Editing an antibody against a small zinc finger protein

The target is the small CPxCG-related zinc finger protein from Halobacteriales: MDCATCGGDTLLVSAPDLGAYLPGEPETVSVCRSCLSVAPAETEPTDDRTAVAALSTGLPDDPDTALALALFVTLCESLALYRSEIEVLVERIERAGVDPLSALDYLQEDPALDLALDVERRRHQLVQLLD

The starting antibody, numbered sequentially along each chain (residues marked VH or VL are the antibody's, all others the target's): VH: QVQLQQSGADLVRPGASVKLSCTASGFTSTVNPQHWVKQRPEQGLEWIGRIFIQQGDAKYAPKFQDKATLTADTSSNTAYLQLSSLTSEDTAVYYCGRIDDDDSWGQGTTLTVSS VL: DIVMTQSQKLMSTSVGDRVSITCKASQIIKNNLAWYQQKPGQSPKPLIYLASFRYTGVPDRFTGSGSGTDFTLTINNVQSDDLADYFCLQQNMKSSTFGAGTKLELK

Folding the sequences together gives this model.
């Protein structure tokens, strides 16, 4: 399944808990190996969530937190639409011991990734929006 | 950069149906929907609904639930607005757009419903 | 349903003035509010999102403020190019609603 954002290859993982923040509340999501975009998927998962955590050393080792962070990066493409969902994801990620803004900085610098998100602009906006 | 190209002007009779199109150039994010907005002559903007093209997931303003049907063709990156049982009240310009941080709007399609 | 009310339908101003256009939501929407500008025969042009963030290319004389239910678009040093209709919009992933608009015209 090709990424709708950048055309890259995707992982298909189970995400019944995190799918609640996406259109259609999917049980399976795709995660782009290049840009980390998370999207609804209608097929059975073919990949373990640990594969998401392995996409970057900037992602947490915990697979659930890694997926939550990838979803956070995705929804930050549209702050206007997903403000409430972003707030909930930030709290979840922080409770797992991860600073989502610091994680964004590391992900932006990872040469294995090509994020669509303008991290510097978003970081500034997120500081204002969340604090 | 997403650009939105809408279908051309249309003139139809009352009681007919019409299907308007909006084609996006480039990749379409699955978390950014396409919106449709109506504007009657010299009137304000009315949100009709939005659709997530890849999932076909549509939502409508209550006023338009029985008037409008939103569909999409993922292979052509095209969203469609179908309007049924047309009356003179449906004479308007119809815009498609993305209402988000990197907002893009089509040029608008003029629909005239005339006896 | 969320109703967005722009109580000012028409405002007259002069070049160089400071103008404030208001918008009220029928329920709390936090800062999920955008402002749009529209000139005759043109598509709507975005100005502000999330109550106060300017879209790229929007001059800093346009400022948005407010949260909850009461919102304001302020135009400092009004220029003739700013004479247009202005619409507020509440938006989230579930729904969107426009205000009826405020026309800004020259005295």
């Amino acid at each position: 399944m090709d990424c709708a954002t950048c055309g890259g290859d995707t992982l298909l993982v189970s995400a019944p808990d995190l799918g609640a923040y996406l259109p259609g509340e999917p049980e399976t999501v795709s995660v782009c190996r290049s840009c980390l975009s998370v999207a609804p998927a209608e097929t059975e998962p073919t990949d373990d969530r640990t594969a998401v955590a392995a996409l970057s050393t900037g992602l947490p080792d915990d697979p659930d937190t890694a997926l939550a962070l990838a979803l956070f990066v995705t929804l930050c493409e549209s702050l206007a639409l997903y403000r409430s969902e972003i707030e909930v994801l930030v709290e979840r990620i922080e409770r797992a011991g991860v600073d989502p803004l610091s994680a964004l900085d590391y992900l932006q610098e990872d040469p294995a990734l090509d994020l669509a998100l303008d991290v510097e602009r978003r970081r500034h906006q997120l500081v204002q929006l969340l604090d | 950069q997403v650009q939105l190209q809408q279908s051309g002007a249309d003139l139809v009779r009352p009681g007919a149906s019409v299907k308007l199109s909006c084609t996006a150039s480039g990749f379409t994010s699955t978390v950014n929907p396409q919106h449709w907005v109506k504007q009657r002559p010299e009137q304000g903007l009315e949100w009709i609904g939005r659709i997530f093209i890849q999932q076909g997931d549509a939502k409508y303003a209550p006023k338009f639930q029985d008037k409008a049907t939103l569909t999409a063709d993922t292979s052509s990156n095209t969203a469609y607005l179908q309007l049924s049982s047309l009356t003179s009240e449906d004479t308007a310009v119809y815009y498609c757009g993305r209402i988000d941080d990197d907002d893009s709007w089509g040029q608008g399609t003029t629909l005239t419903v005339s006896s | 349903d969320i109703v967005m009310t722009q109580s000012q339908k028409l405002m007259s101003t002069s070049v160089g003035d400071r103008v404030s256009i208001t918008c009220k939501a029928s329920q709390i929407i936090k800062n999920n509010l955008a402002w749009y500008q529209q000139k005759p025969g043109q598509s709507p042009k975005p100005l502000i999102y999330l109550a106060s963030f300017r879209y790229t290319g929007v001059p800093d004389r346009f400022t948005g403020s407010g949260s909850g239910t009461d919102f304001t678009l302020t135009i400092n040093n009004v220029q003739s190019d700013d004479l247009a209709d202005y619409f507020c919009l509440q938006q989230n992933m579930k729904s969107s609603t426009f205000g009826a608009g405020t026309k800004l015209e020259l005295k």

All structures and binding outcomes here are computed predictions, not measurements.

1. What happens with VH D102R + VH D103S + VL M93R? VH D102 forms a salt bridge with target R121, VH D103 has no lasting contact, and VL M93 packs on Y82 and shares a backbone hydrogen bond with L81. Result: Predicted affinity is about unchanged, so the starting design remains the current lead. The arginines pair with E77 and E85, perhaps only offsetting the lost bonds to R121 and L81.

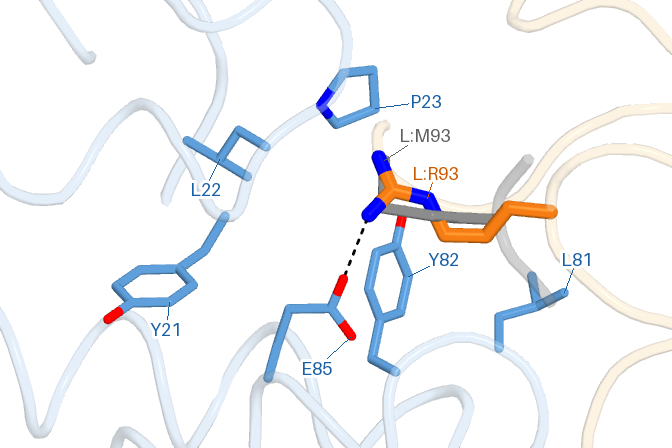
VL M93R near target L81, Y82 and E85, with the old side chain gray, the new one orange and target residues blue. Dashes in these pictures mark polar contacts in a single prediction; the text goes by what most predictions agree on, which may be fewer bonds.

2. How does VL F53R fare? The phenylalanine lies against target Q125 and Q128. Result: This edit is expected to reduce affinity sharply. Arginine hydrogen-bonds to Q128 but leaves Q125, and VL M93 loses its bond to L81. A flat ring probably suits this helical surface better than a flexible, charged chain.

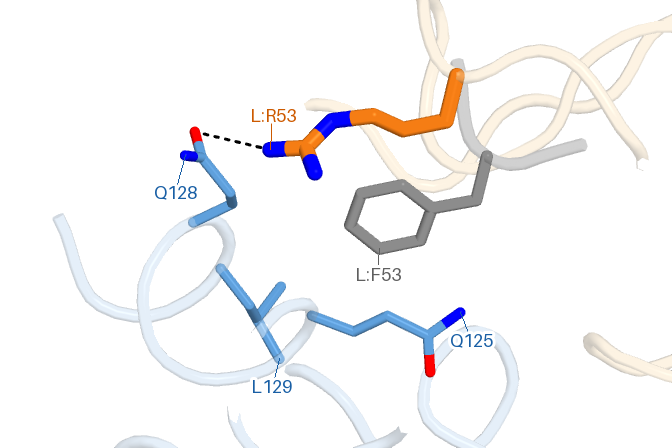
VL F53R beside target Q125, Q128 and L129.

3. What about VH T30Y + VH F52I + VH Q55W? The original residues rest on target A39, P23 and P40, respectively. Result: The candidate comes out behind in the prediction. Tyrosine and tryptophan spread over the region around A39, but isoleucine leaves P23, and VH D101 loses its hydrogen bond to L79. The added surface apparently cannot repay those losses.

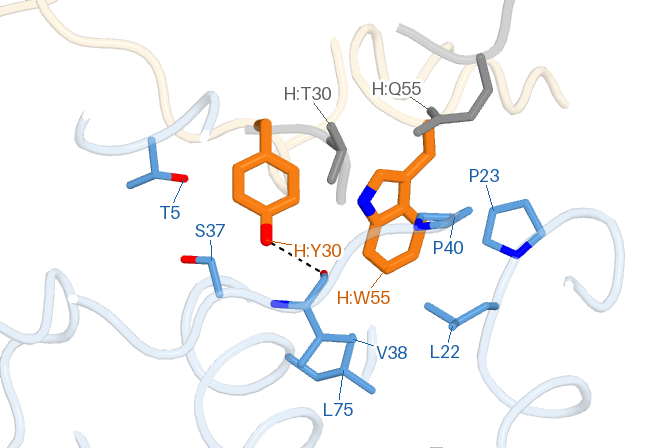
VH T30Y + VH Q55W with target L22, P23, V38 and P40.

4. Where does VH S29D + VH T30S + VH F52L leave us? VH S29 grazes target T5, VH T30 contacts A39, and VH F52 covers P23. Result: Predicted affinity is lower. Leucine keeps P23, but the new serine only skims A39, and aspartate sits near the like charge of E77. Repulsion and thinner packing may both contribute.

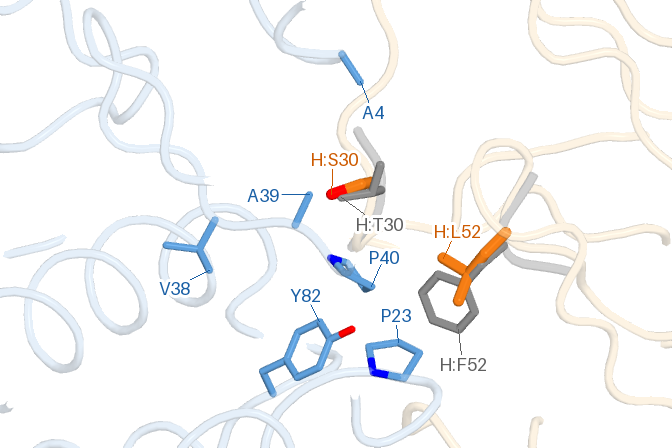
VH T30S + VH F52L near target P23, A39 and P40.

5. Now take VH T30S + VL Q91L + VL M93R: what follows? VH T30 meets target A39, VL Q91 brushes A80 and L81, and VL M93 holds L81 and Y82. Result: The prediction puts this candidate level with the current lead. Leucine packs on L81 and arginine pairs with E85, while the backbone bond to L81 disappears and A39 is held more loosely. Gains and losses may cancel.

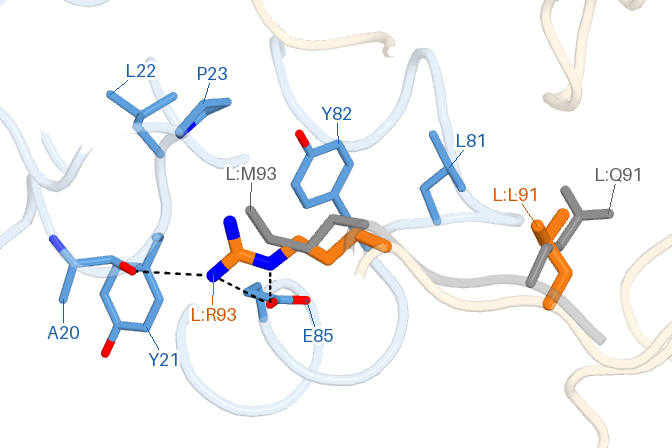
VL Q91L + VL M93R near target L81, Y82 and E85.

6. What does VH F52D + VL Y49N + VL L50F do? VH F52 sits on target P23, framework residue VL Y49 hydrogen-bonds to R121 and Q125, and VL L50 nestles against L79, A80, R83 and L129. Result: These edits are expected to reduce affinity. Aspartate hardly reaches P23, asparagine makes no stable contact, and the new phenylalanine misses R83. The shorter polar replacements probably cannot span the gaps the rings leave.

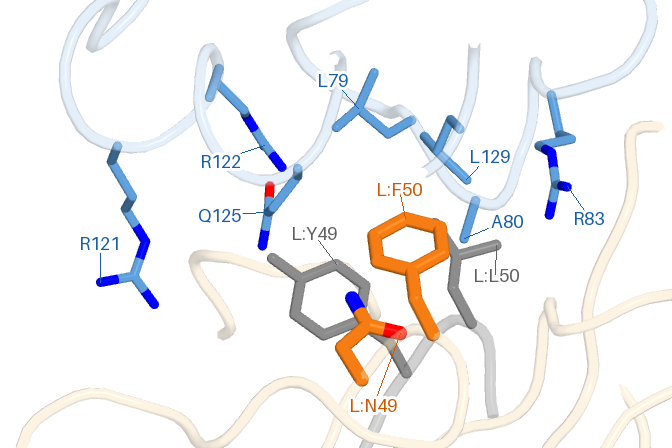
VL Y49N + VL L50F with target L79, R83, R121 and Q125.

7. And VL Q91L alone? The glutamine, in the third VL binding loop, makes only glancing contact with target A80 and L81. Result: The edit is expected to enhance affinity, and this candidate becomes the current lead. Leucine packs on A80, while VL N32 gains contact with R83 and VL M93 with L22. A nonpolar side chain plausibly suits this nonpolar patch, a benefit the accompanying edits may have masked in candidate 5.

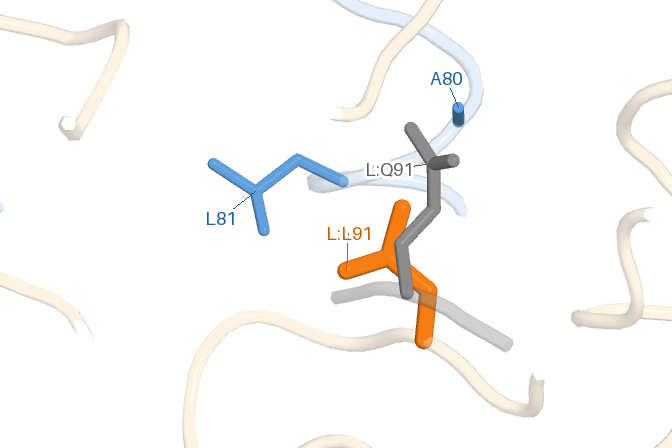
VL Q91L beside target A80 and L81.

8. How does VH T30D + VH F52R + VL L50N compare? In the current lead, VH T30 lies loosely near target A39, VH F52 covers P23, and VL L50 contacts L79, A80, R83 and L129. Result: The candidate falls far behind in the prediction. No reliable binding arrangement emerges, so its contacts cannot be read. Replacing hydrophobic packing with polar groups on both chains is a possible cause.

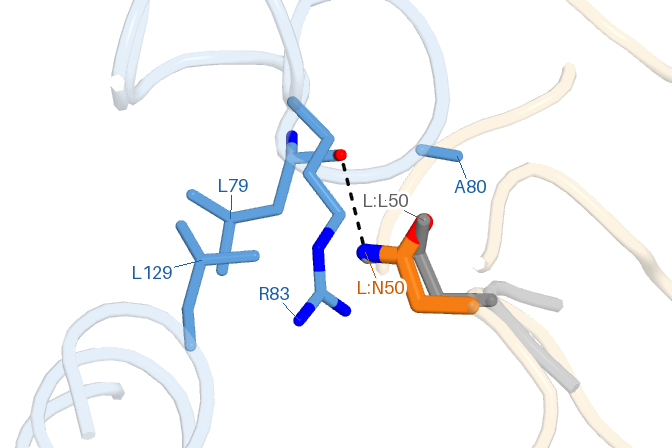
VL L50N with target L79, A80, R83 and L129.

9. What comes of VH S29K + VH D101Y + VL M93I? VH S29 grazes target E77. VH D101, in the third VH binding loop, pairs with R122 and hydrogen-bonds to the backbone of L79 and A80. VL M93 touches L22, P23, L81 and Y82. Result: Predicted affinity drops. Lysine gains a salt bridge with E77 and tyrosine bonds to R121, but the aspartate's bonds vanish, as does the backbone bond to L81. Those losses probably outweigh the gains.

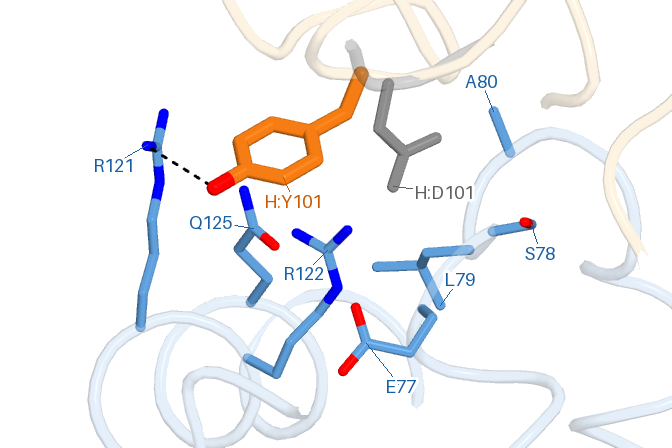
VH D101Y near target L79, A80, R121 and R122.

10. What would you expect of VL K30L + VL N31D + VL F53S? VL K30 pairs with target E87, VL N31 hydrogen-bonds to R83, and VL F53 lies on Q125 and Q128. Result: It comes out behind in the prediction. Aspartate forms a salt bridge with R83, but leucine cannot pair with E87, serine loses contact, and VH D101 slips from S78 through A80. The new charge pair seems too little compensation.

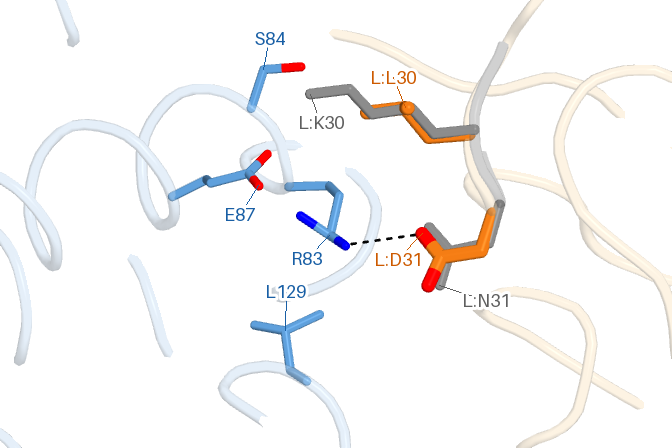
VL K30L + VL N31D near target R83, S84 and E87.

11. How about VH V31W + VH F52W + VL Y49G? VH V31 packs on target T74 and Y82, VH F52 on P23, and VL Y49 touches A80 and bonds to Q125. Result: The combination is expected to reduce affinity. Both tryptophans reach P23 and Y82, but glycine contacts nothing, and VH D100 takes over the bond from VH D101 to L79. Removing the tyrosine may be costly, though this candidate cannot isolate that effect.

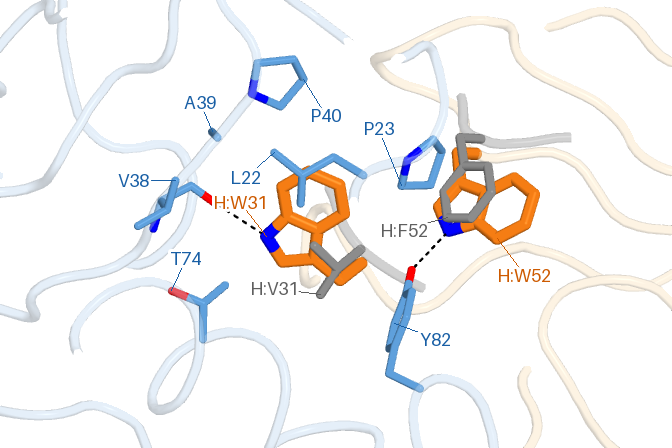
VH V31W + VH F52W with target P23, V38 and Y82.

12. What does VH F52L do by itself? The phenylalanine, in the second VH binding loop, packs on target P23. Result: Predicted affinity is lower. Leucine still meets P23, so the local contacts do not explain this, although VL N32 loses R83 and VL M93 loses L22. Aromatic rings often stack well on proline, and phenylalanine may seat the whole antibody better.

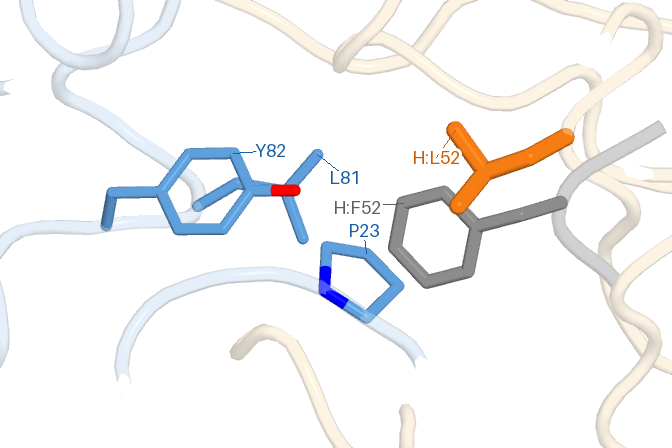
VH F52L near target P23, L81 and Y82.

13. Next, what about VH D101W? The aspartate links target R122 with the backbone of L79 and A80. Result: In the prediction, this candidate trails the current lead. Tryptophan merely leans on R122, and VL K30 loses its salt bridge with E87. As with tyrosine, bulk appears a poor substitute for a small negative charge beside arginine.

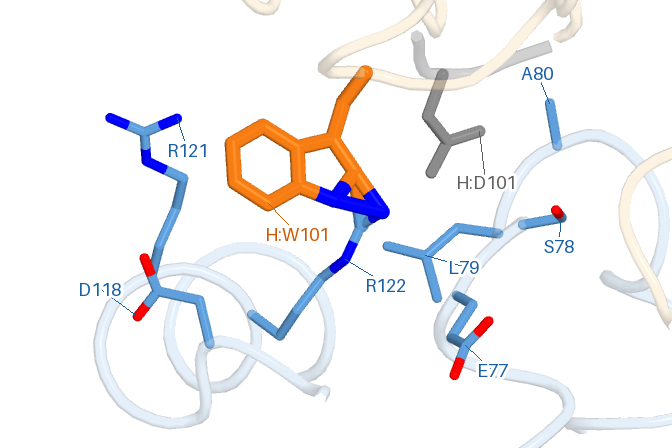
VH D101W near target L79, A80, R121 and R122.

14. What follows from VH V31N + VH D102R + VL N32D? VH V31 packs on target T74 and Y82, with a backbone hydrogen bond to the latter. VH D102 pairs with R121, and VL N32 rests against R83. Result: Predicted affinity is higher, making this the current lead. Asparagine keeps the Y82 bond and adds one to the V38 backbone, while the new aspartate pairs with R83. Arginine finds no steady partner, but VH D101 picks up R121 as it leaves S78 and L79. Better polar pairing is a likely reason, though no single edit can be credited.

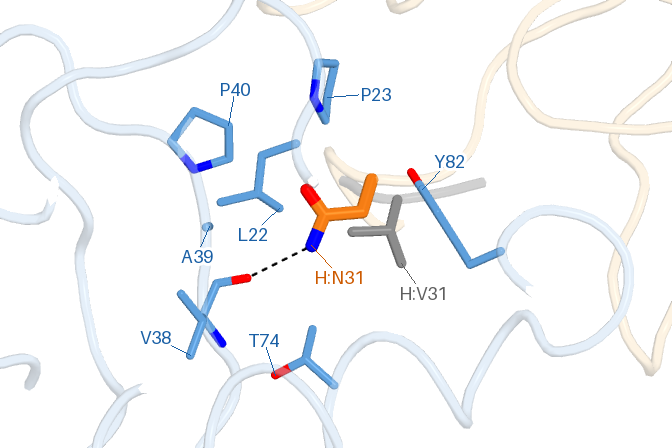
VH V31N near target V38, T74 and Y82.

15. Where does VH F27R + VH D101A + VL L91K land? VH F27 skims target A4, VH D101 now pairs with both R121 and R122, and VL L91 lightly touches A80 and L81. Result: Predicted affinity is much lower. Alanine forfeits the salt bridges, lysine brings charge to a nonpolar patch, and arginine turns up at A116. The antibody seems to shift, possibly because its charges no longer match the surface.

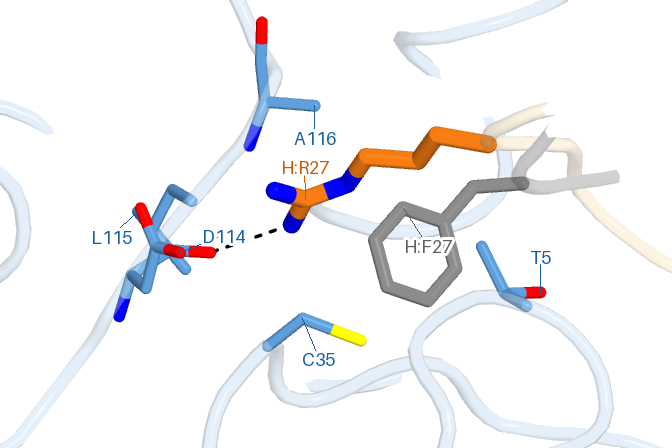
VH F27R with target T5, C35 and A116, the old binder overlaid on the new pose.

16. Does VL M93R alone make a difference? The methionine packs on target L22 and Y82 and shares a backbone bond with L81. Result: Affinity is expected to stay about the same, and the edit is not kept. Arginine retains the L81 bond and reaches E85 and A20, but VH D101 loses R121 and VH P33 loses L81. Again, this looks like an even exchange.

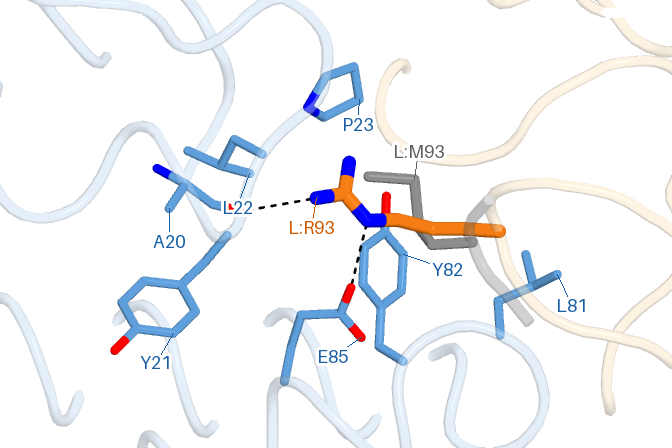
VL M93R near target A20, L81, Y82 and E85.

17. What about VL L50I? The leucine, in the second VL binding loop, packs on target L79, A80 and R83. Result: The prediction shows no clear change, and the current lead stays. Isoleucine touches the same residues, suggesting that either branched hydrophobic side chain fits.

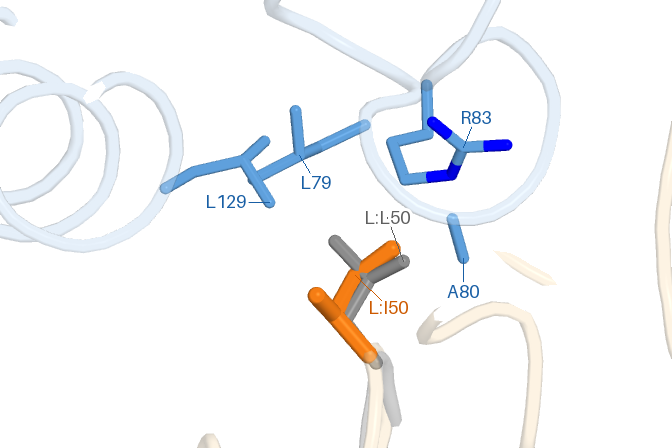
VL L50I with target L79, A80 and R83.

The best design is candidate 14, which carries VH V31N + VH D102R + VL N32D + VL Q91L and comes out far ahead of the start in the prediction: VH: QVQLQQSGADLVRPGASVKLSCTASGFTSTNNPQHWVKQRPEQGLEWIGRIFIQQGDAKYAPKFQDKATLTADTSSNTAYLQLSSLTSEDTAVYYCGRIDDRDSWGQGTTLTVSS VL: DIVMTQSQKLMSTSVGDRVSITCKASQIIKNDLAWYQQKPGQSPKPLIYLASFRYTGVPDRFTGSGSGTDFTLTINNVQSDDLADYFCLQLNMKSSTFGAGTKLELK

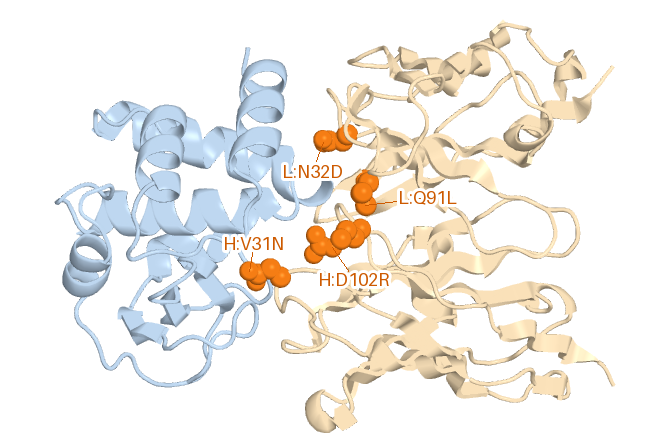
The final complex, with the target pale blue, the binder pale orange and side chains that differ from the start as orange spheres.

What does this target want from a binder? The predictions favor nonpolar packing around target L79 through Y82, from leucine or isoleucine at VL 50, leucine at VL 91, proline at VH 33 and methionine at VL 93, where arginine does about as well. They favor phenylalanine at VH 52 against P23 and at VL 53 against Q125 and Q128.

Around that packing, the best model places matched polar partners: VH D101 for R121 and R122, VL D32 for R83, VL K30 for E87, VL Y49 for the helix bearing Q125, and VH N31 for the V38 backbone. The predictions argue against replacing VH D101 with a neutral residue, giving up the interface's aromatic rings, or putting charge on nonpolar patches. An extra salt bridge or a larger side chain is not expected to help when it costs established contacts.